Student: The target is a cupin type-2 domain-containing protein from Brevibacillus, and the site spans several strands and loops.

The target sequence is: MEKVNVAQHLSRLQDSWSSLVVGEMNDTSIKLEKLQGEYPWQQNEQKDELLFVVKGRLLLMYHERNIWVEAGEFIVVPKGVSYKLFIPNGDCHLLAIEPKKFAALKRCS

The starting binder is this nanobody: QLQLVESGGGLVQAGGSMRLSCAASRNIEKYIFGWHRQAPGKQRELVALIVVTNTKYADSVKGRFTISRDNTKNTVYLQMNSLKVEDTAVYYCAAKYVLSDDAYWGQGTQVTVSS

Computed backbone of the complex, before any changes:
């Protein structure tokens, strides 16, 4: 088993398109992301997601509510919830925890 | 399922310009988009990224390429100016939700820059 330095991995992440998988635990994956600016409204039909802010802050908007998530805080976004992420200044560094993709397992049927 | 079809590629002389289009089969409002390219013998690389209005570019194309989106036409564009021979590649449009592992990919369009 090897420890993961989250800040070190995030400092090297340059591709804004891809997330970086840094670990797995049971049926979950642990990913790192860098976000900035305004993102579209979206929803995940298939899985819950935990979003932990490592550095910076993000605004999570859903329905008529806005929730700031500060560094050292996390929020769980339930599947099926329509939400929007906004990072008003600089970068927001995230550690995301979510179920592994179903398609990553070979199907027998 | 979101289907993406690239068009606008072809042969162009160095120093020239070309505009690629990526037509989507449904509303694109919820997706972020990337243009990627793959030159022969090289790995596929992200060239340009657009979120809502925010854009990012690979260093090799900054100042020459511009990504844009028109949500009313369900289309994303890549304007390529001052083209160089090293820009020769198959260009792919990709769309995904933010934080998603999965992306939808087009089949690609060939861009060939001749000297």
């Amino acid at each position: 088993m090897e420890k993961v330095n989250v800040a070190q991995h995030l400092s090297r992440l340059q591709d804004s398109w891809s997330s970086l998988v840094v670990g797995e635990m049971n049926d979950t994956s642990i990913k790192l992301e860098k976000l900035q600016g305004e993102y579209p409204w979206q929803q995940n039909e298939q899985k819950d997601e935990l979003l932990f802010v490592v550095k910076g802050r993000l605004l999570l908007m859903y329905h008529e509510r806005n929730i700031w998530v500060e560094a050292g805080e996390f929020i769980v976004v339930p599947k099926g919830v329509s939400y929007k992420l906004f990072i008003p200044n600089g970068d927001c560094h995230l550690l995301a925890i979510e179920p592994k993709k179903f398609a990553a397992l070979k199907r027998c049927s | 399922q979101l289907q993406l079809v690239e068009s606008g590629g072809g042969l162009v002389q160095a120093g020239g310009s070309m505009r690629l289009s990526c037509a989507a089969s449904r509303n694109i409002e919820k997706y972020i988009f990337g243009w990627h390219r793959q030159a022969p013998g090289k790995q596929r690389e992200l060239v340009a990224l657009i979120v809502v209005t925010n854009t990012k570019y690979a260093d090799s194309v900054k100042g020459r390429f511009t990504i844009s989106r028109d949500n009313t036409k369900n289309t994303v564009y890549l304007q390529m100016n001052s083209l160089k021979v090293e820009d020769t590649a198959v260009y792919y449009c990709a769309a995904k939700y933010v934080l998603s592992d999965d992306a939808y990919w087009g089949q690609g369009t060939q861009v060939t820059v001749s000297s």

Numbering each chain sequentially, without an antibody scheme, where do they meet?

Tutor: Every structure and outcome here is computed, not measured. The target's loop residue Trp17 lies against the binder's framework and all three of its binding loops, the CDRs. CDR2 covers target Glu38, Tyr39 and Pro40, while CDR3 reaches the strands bearing target Lys31, Leu35 and Gln42. Each variant is made from and compared with the best design so far, the parent.

Student: What happens with K30S, G34V and L99Q?

Tutor: The variant ranks far worse. In the parent, CDR3's Leu99 nestles against target Glu33, Leu35, Leu51 and Leu85, while CDR1's Lys30 and Gly34 only graze the target. Polar glutamine probably suits those leucines poorly, but no reliable complex is predicted, and the blame may be shared.

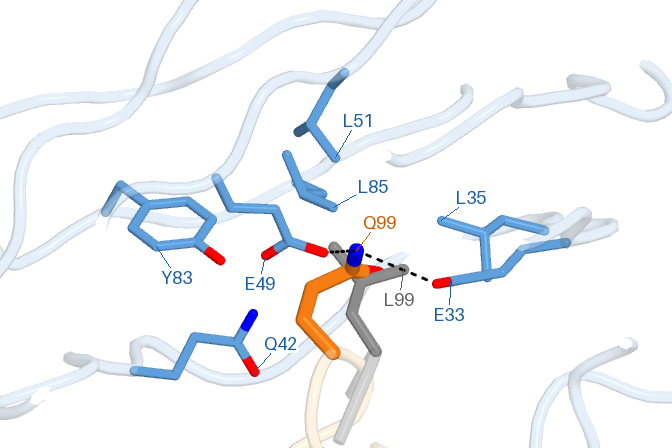
L99Q, with the old side chain gray, the new one orange, and target residues including Leu35, Leu51 and Leu85 blue. Each close-up shows one of several predicted models, with close polar atoms joined by dashes; the text counts only contacts that most of the models share.

Student: And K56S, K96I and V98H?

Tutor: Predicted affinity is much lower, and the binder's placement is uncertain. The parent's Lys56 touches target Ser16, its Lys96 packs against target Trp17 and hydrogen-bonds to that backbone, and its Val98 rests on target Tyr39 and Gln42. Isoleucine's side chain cannot make that bond, and histidine may crowd valine's space.

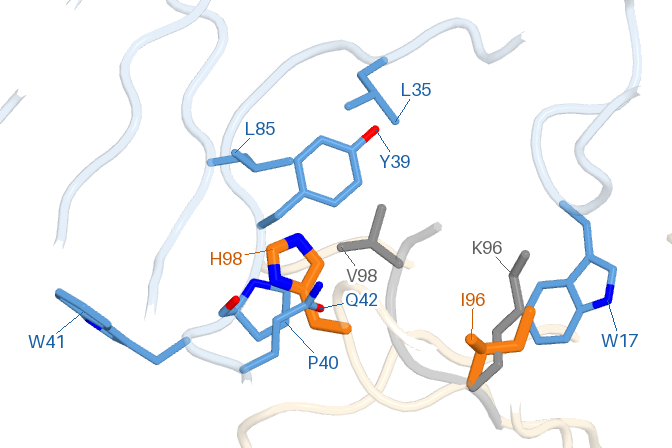
V98H and K96I, overlaid on the parent's pose, near target Trp17, Tyr39 and Gln42.

Student: How about K96H, L99F and D101A, all in CDR3?

Tutor: This ranks far worse, with no dependable structure. Alanine cannot keep the salt bridge from binder Asp101 to target Lys31. The new rings may also fit poorly against target Trp17 and the target's leucine patch, though these effects cannot be separated.

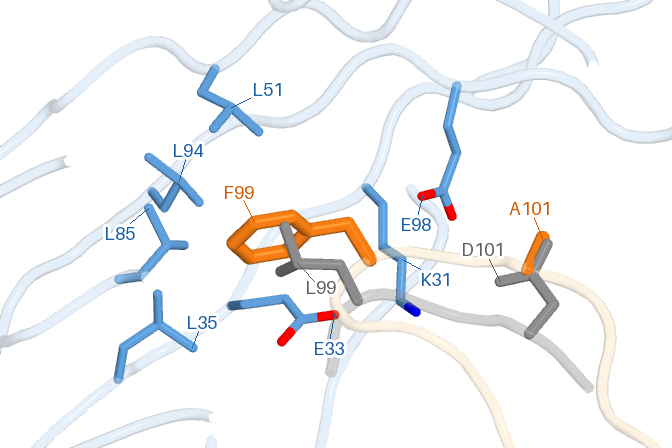
L99F and D101A beside target Lys31, Leu35, Leu51 and Glu98.

Student: What do K30L, I32Q and V52N give?

Tutor: Far lower predicted affinity. In the parent, CDR1's Ile32 lies against target Trp17 and Pro40, and CDR2's Val52 against target Glu38, Tyr39 and Pro40. Making both polar may weaken packing on those rings, but the variant's structure is too uncertain to tell.

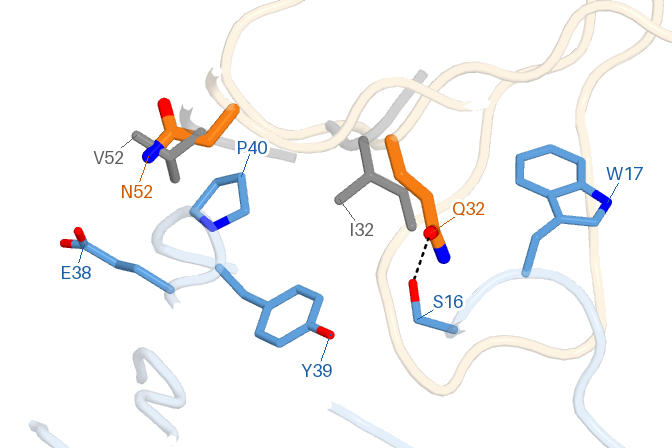
I32Q and V52N near target Trp17, Tyr39 and Pro40.

Student: Suppose the substitutions are E29D, V52Q and D102N?

Tutor: The ranking is essentially unchanged, so the parent stays. Binder Gln52 loses valine's contact with target Tyr39 but still meets Glu38 and Pro40, adding a backbone-to-backbone hydrogen bond with Glu38. Binder Asp29 and Asn102 only skim the target. Gains and losses may balance, and position 52 evidently can hold a polar residue.

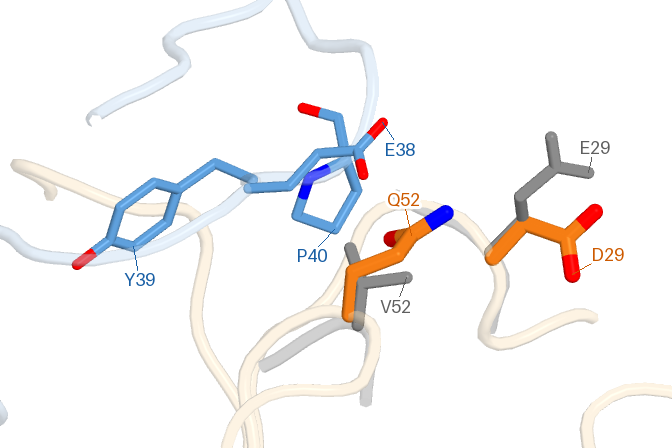
V52Q and E29D with target Glu38, Tyr39 and Pro40.

Student: What about V52N, K96V and V98S?

Tutor: That variant ranks much worse and cannot be placed reliably. Valine at binder position 96 lacks the reach and amino group that lysine offers target Trp17, and serine at 98 presents less nonpolar surface to target Tyr39. Either could matter, as could the asparagine in CDR2.

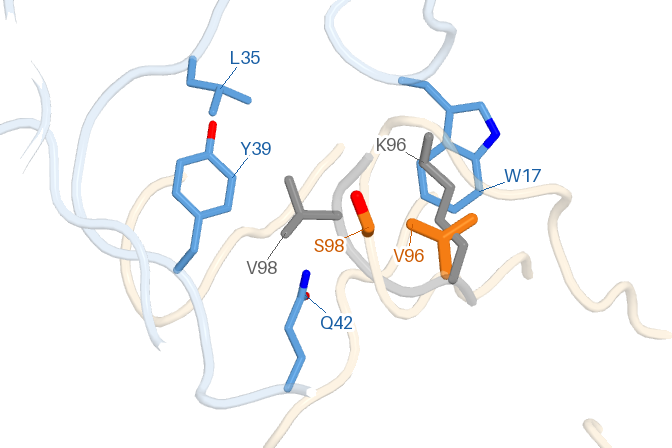
V98S and K96V, overlaid on the parent's pose, near target Trp17, Tyr39 and Gln42.

Student: How do F33L, Y97R and L99K fare?

Tutor: Predicted affinity is lower. Binder Lys99 forms salt bridges with target Glu33 and Glu49 but gives up the leucine patch. Binder Arg97 loses tyrosine's packing on target Gln42, and the backbone bond from binder Val98 to Gln42 disappears. CDR1's position 33 remains marginal. The new charge pairs apparently do not repay those losses.

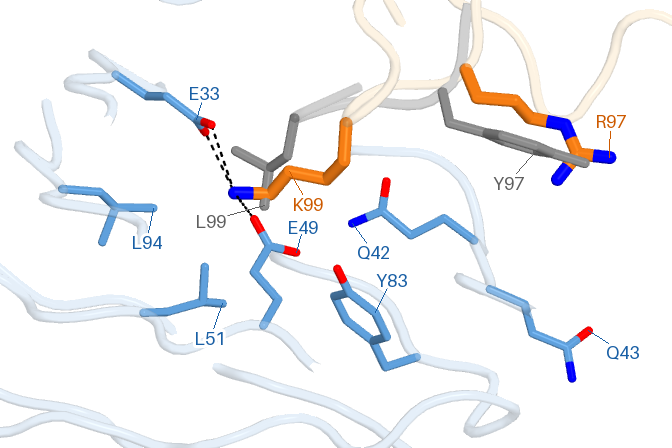
L99K and Y97R with target Glu33, Gln42 and Glu49.

Student: And L99K alongside N54Y and K56L?

Tutor: It also ranks worse. In CDR2, Tyr54 gains a hydrogen bond to target Gln36, and Leu56 touches target Asp15 instead of Ser16. Binder Lys99 again trades the leucines for the glutamates, and binder Val98 again loses its backbone bond. The repetition points toward L99K, without isolating it.

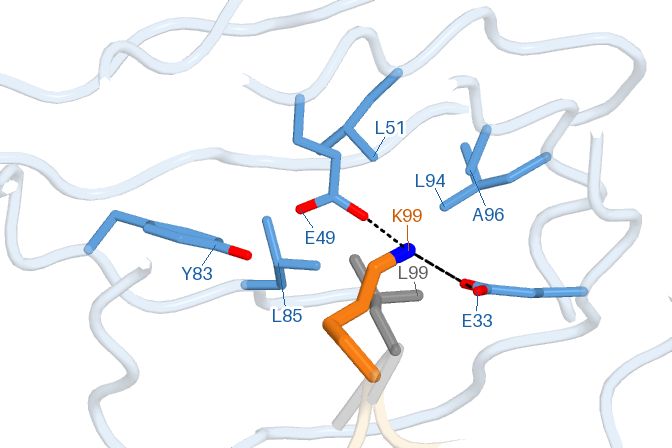
L99K among target Glu33, Glu49, Leu51 and Leu85.

Student: What comes of K30Y, K96F and V98L?

Tutor: A far worse ranking, with no trustworthy complex. Phenylalanine cannot reproduce binder Lys96's hydrogen bond to target Trp17. Leucine keeps binder position 98 nonpolar but may be too large beside target Tyr39. The peripheral CDR1 tyrosine's contribution is unclear.

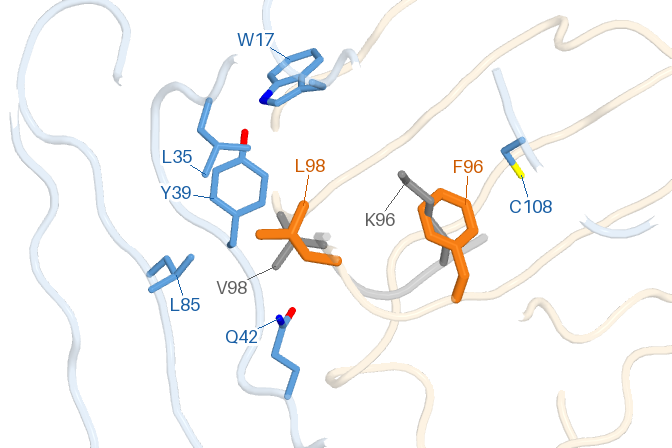
V98L and K96F near target Trp17, Tyr39 and Gln42.

Student: What about N54L, A94R and A95M?

Tutor: Predicted affinity is far lower, and no clear binding arrangement emerges. The parent's Asn54 and Ala95 hardly reach the target, but its Ala94, at the base of CDR3, sits against target Trp17. A long, charged arginine plausibly cannot fit there.

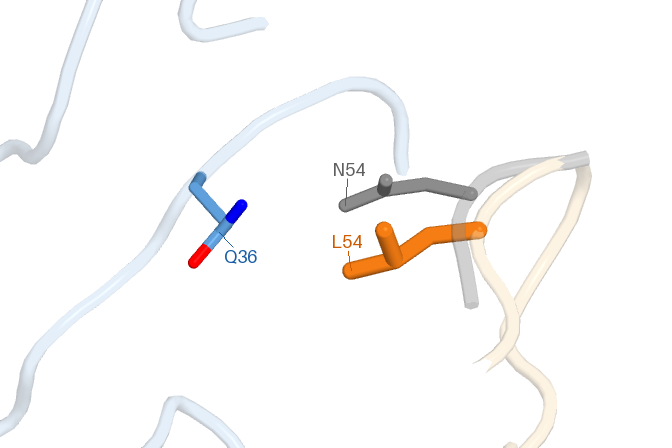
N54L beside target Gln36.

Student: And E29D, L49K and D101T?

Tutor: This ranks better and becomes the parent. CDR2's Lys49 keeps leucine's packing on target Trp17, while adding a salt bridge to target Asp15 and a hydrogen bond to the backbone of target Ser16. A hydrocarbon stem with a charged tip seems well suited to that loop. Binder Thr101 rests on target Ser19, giving up both attraction to target Lys31 and repulsion from target Glu98. Binder Asp29 stays peripheral, and no substitution can be credited alone.

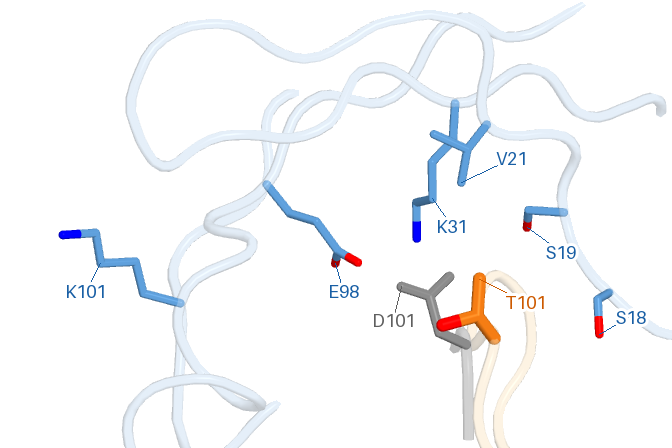
D101T with target Ser19, Lys31 and Glu98.

Student: From there, what do K30V, G34L and K56T do?

Tutor: The variant ranks far worse, its placement unresolved. In this parent, binder Lys56 touches target Asp15, and binder Lys30 only brushes target Pro40 and Trp41. Binder Gly34 lies at the edge of target Trp17, so leucine might intrude on space the ring needs.

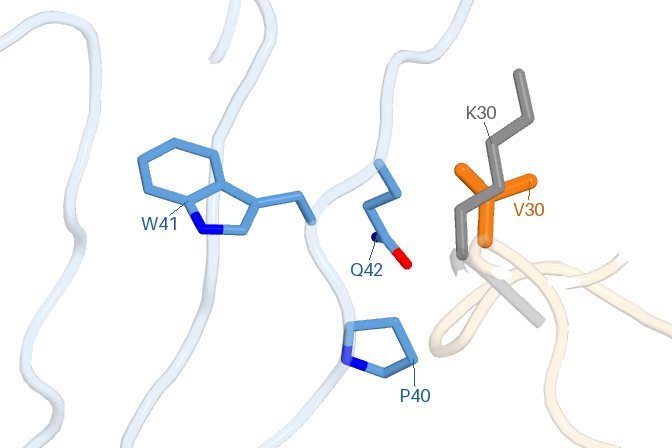
K30V near target Pro40, Trp41 and Gln42.

Student: How about F33I, G34K and T101I?

Tutor: Predicted affinity is much lower, without a dependable structure. Isoleucine removes binder Thr101's hydroxyl near target Ser19, while both CDR1 substitutions border target Trp17. Crowding at binder position 34 would fit the earlier valine and leucine variants too, but remains an inference.

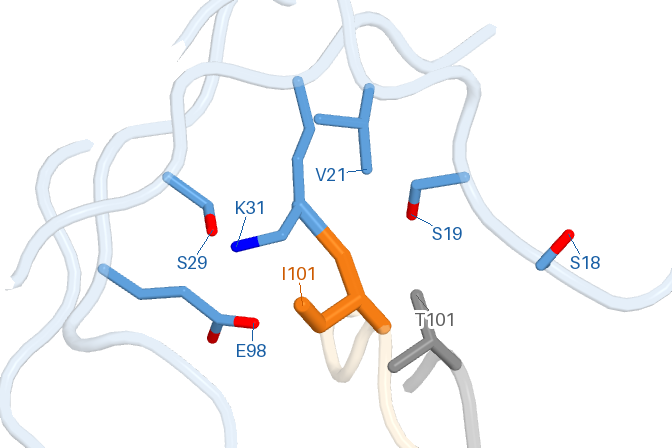
T101I beside target Ser19, Lys31 and Glu98.

Student: What happens with V51G, K96N and Y97R?

Tutor: It ranks worse. CDR2's Gly51 loses valine's packing on target Tyr39, binder Asn96 no longer holds target Trp17, and binder Arg97 scarcely reaches target Gln42. Binder Val98 loses its backbone bond as well. New contacts elsewhere in CDR2 seem insufficient to compensate.

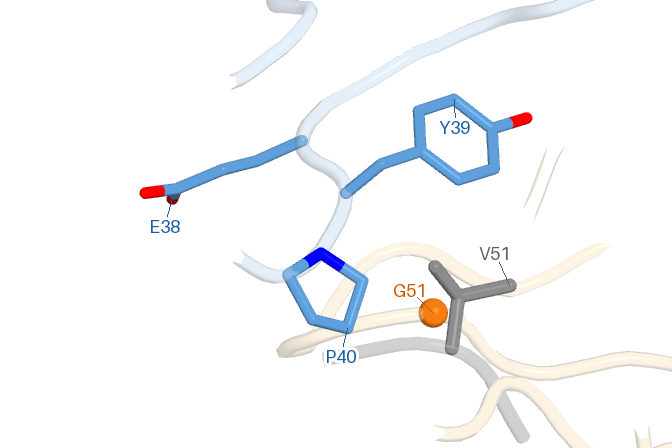
V51G with target Glu38, Tyr39 and Pro40.

Student: And A95M, K96V and L99R?

Tutor: Predicted affinity is lower than the parent's. Neither binder Met95 nor Val96 keeps a consistent target contact. Binder Arg99 pairs with target Glu33 and Glu49 and hydrogen-bonds to target Tyr83, but sits near the similarly charged target Lys31. Lost hydrogen bonds to target Trp17 and Gln42 may help outweigh the gains.

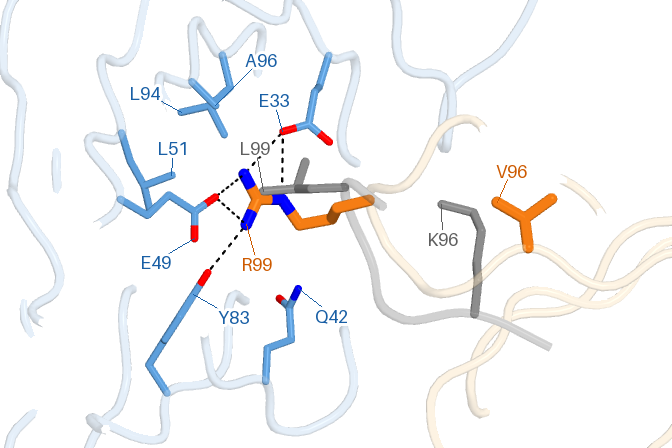
L99R and K96V with target Glu33, Glu49 and Tyr83.

Student: How do G34L, V52R and A95I compare?

Tutor: They rank far worse, and the complex cannot be modelled with confidence. Arginine may be too long for the spot binder Val52 occupies against target Glu38, Tyr39 and Pro40. Binder positions 34 and 95 both gain bulk at the edge of target Trp17, so crowding there is also possible.

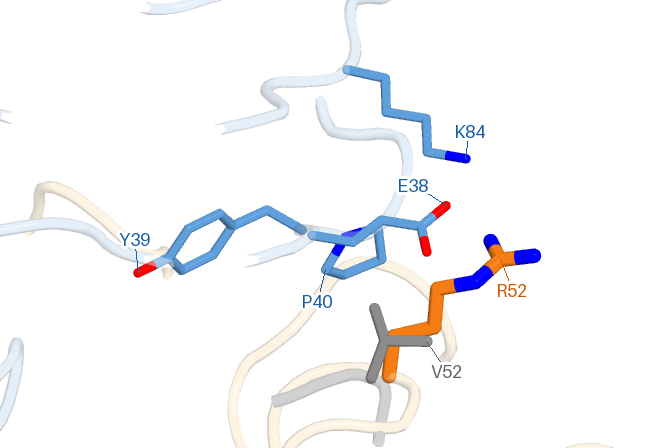
V52R near target Glu38, Tyr39 and Pro40.

Student: What do N54R, K56E and T101D give?

Tutor: Higher predicted affinity, so all three carry forward. CDR2's Arg54 packs against target Gln36 and hydrogen-bonds to target Tyr39, where asparagine hardly made contact. Binder Glu56 hydrogen-bonds to target Ser16, although binder Lys49 loses its salt bridge. Binder Asp101 regains target Lys31, along with the nearby like charge of target Glu98. Since swaps in both directions at binder position 101 accompany improvements, CDR2 may be the source of this gain.

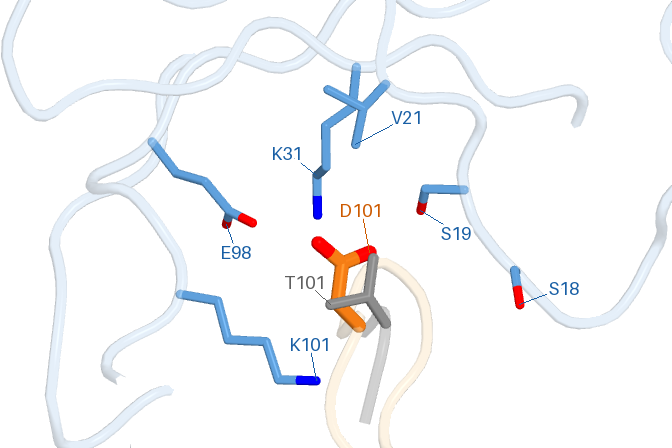
T101D with target Ser19, Lys31 and Glu98.

Student: And D29E, K30A and Y31F?

Tutor: The variant ranks better and replaces the parent. All three CDR1 positions only skim the surface around target Pro40, before and after. Elsewhere, binder Asp101 adds packing against target Lys31, and binder Glu56 loses its bond to target Ser16. These contacts do not clearly explain the gain.

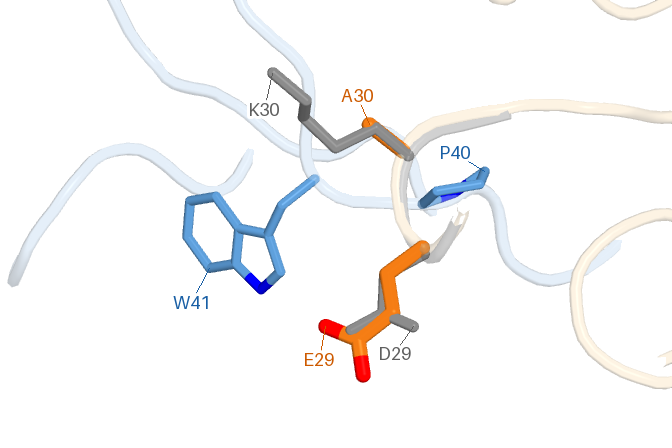
K30A and D29E near target Pro40 and Trp41.

Student: Which design ranks best overall?

Tutor: That last variant, which ranks far better than the start and has a confidently predicted interface. It carries K30A, Y31F, L49K, N54R and K56E, with binder positions 29 and 101 back at their starting residues.

Its sequence is: QLQLVESGGGLVQAGGSMRLSCAASRNIEAFIFGWHRQAPGKQRELVAKIVVTRTEYADSVKGRFTISRDNTKNTVYLQMNSLKVEDTAVYYCAAKYVLSDDAYWGQGTQVTVSS

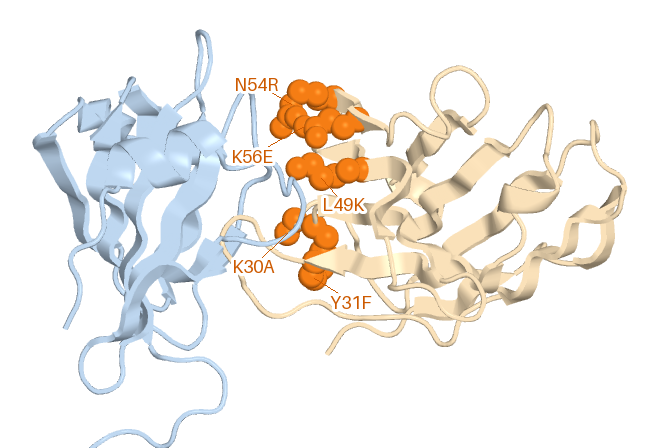
The whole final complex, with the target pale blue, the binder pale orange, and side chains that differ from the start as orange spheres.

Student: So what does this target want from a binder?

Tutor: The predictions favor enclosing target Trp17 with binder Ile32, His36, Leu46 and a small Ala94, plus lysines at 49 and 96 that pack against it and hydrogen-bond to its loop's backbone. Around target Tyr39 and Gln42, they favor compact valines at binder positions 51, 52 and 98, tyrosine at 97 and a long hydrogen-bond donor at 54, though glutamine seems tolerated at 52. The target's leucine patch suits binder Leu99, while binder position 101 accepts aspartate or threonine.

Because the substitutions come in groups, each preference is an inference. Still, the predictions argue against bulk at binder positions 34 and 94, replacing binder Lys96 or Val98, and trading binder Leu99's nonpolar packing for salt bridges.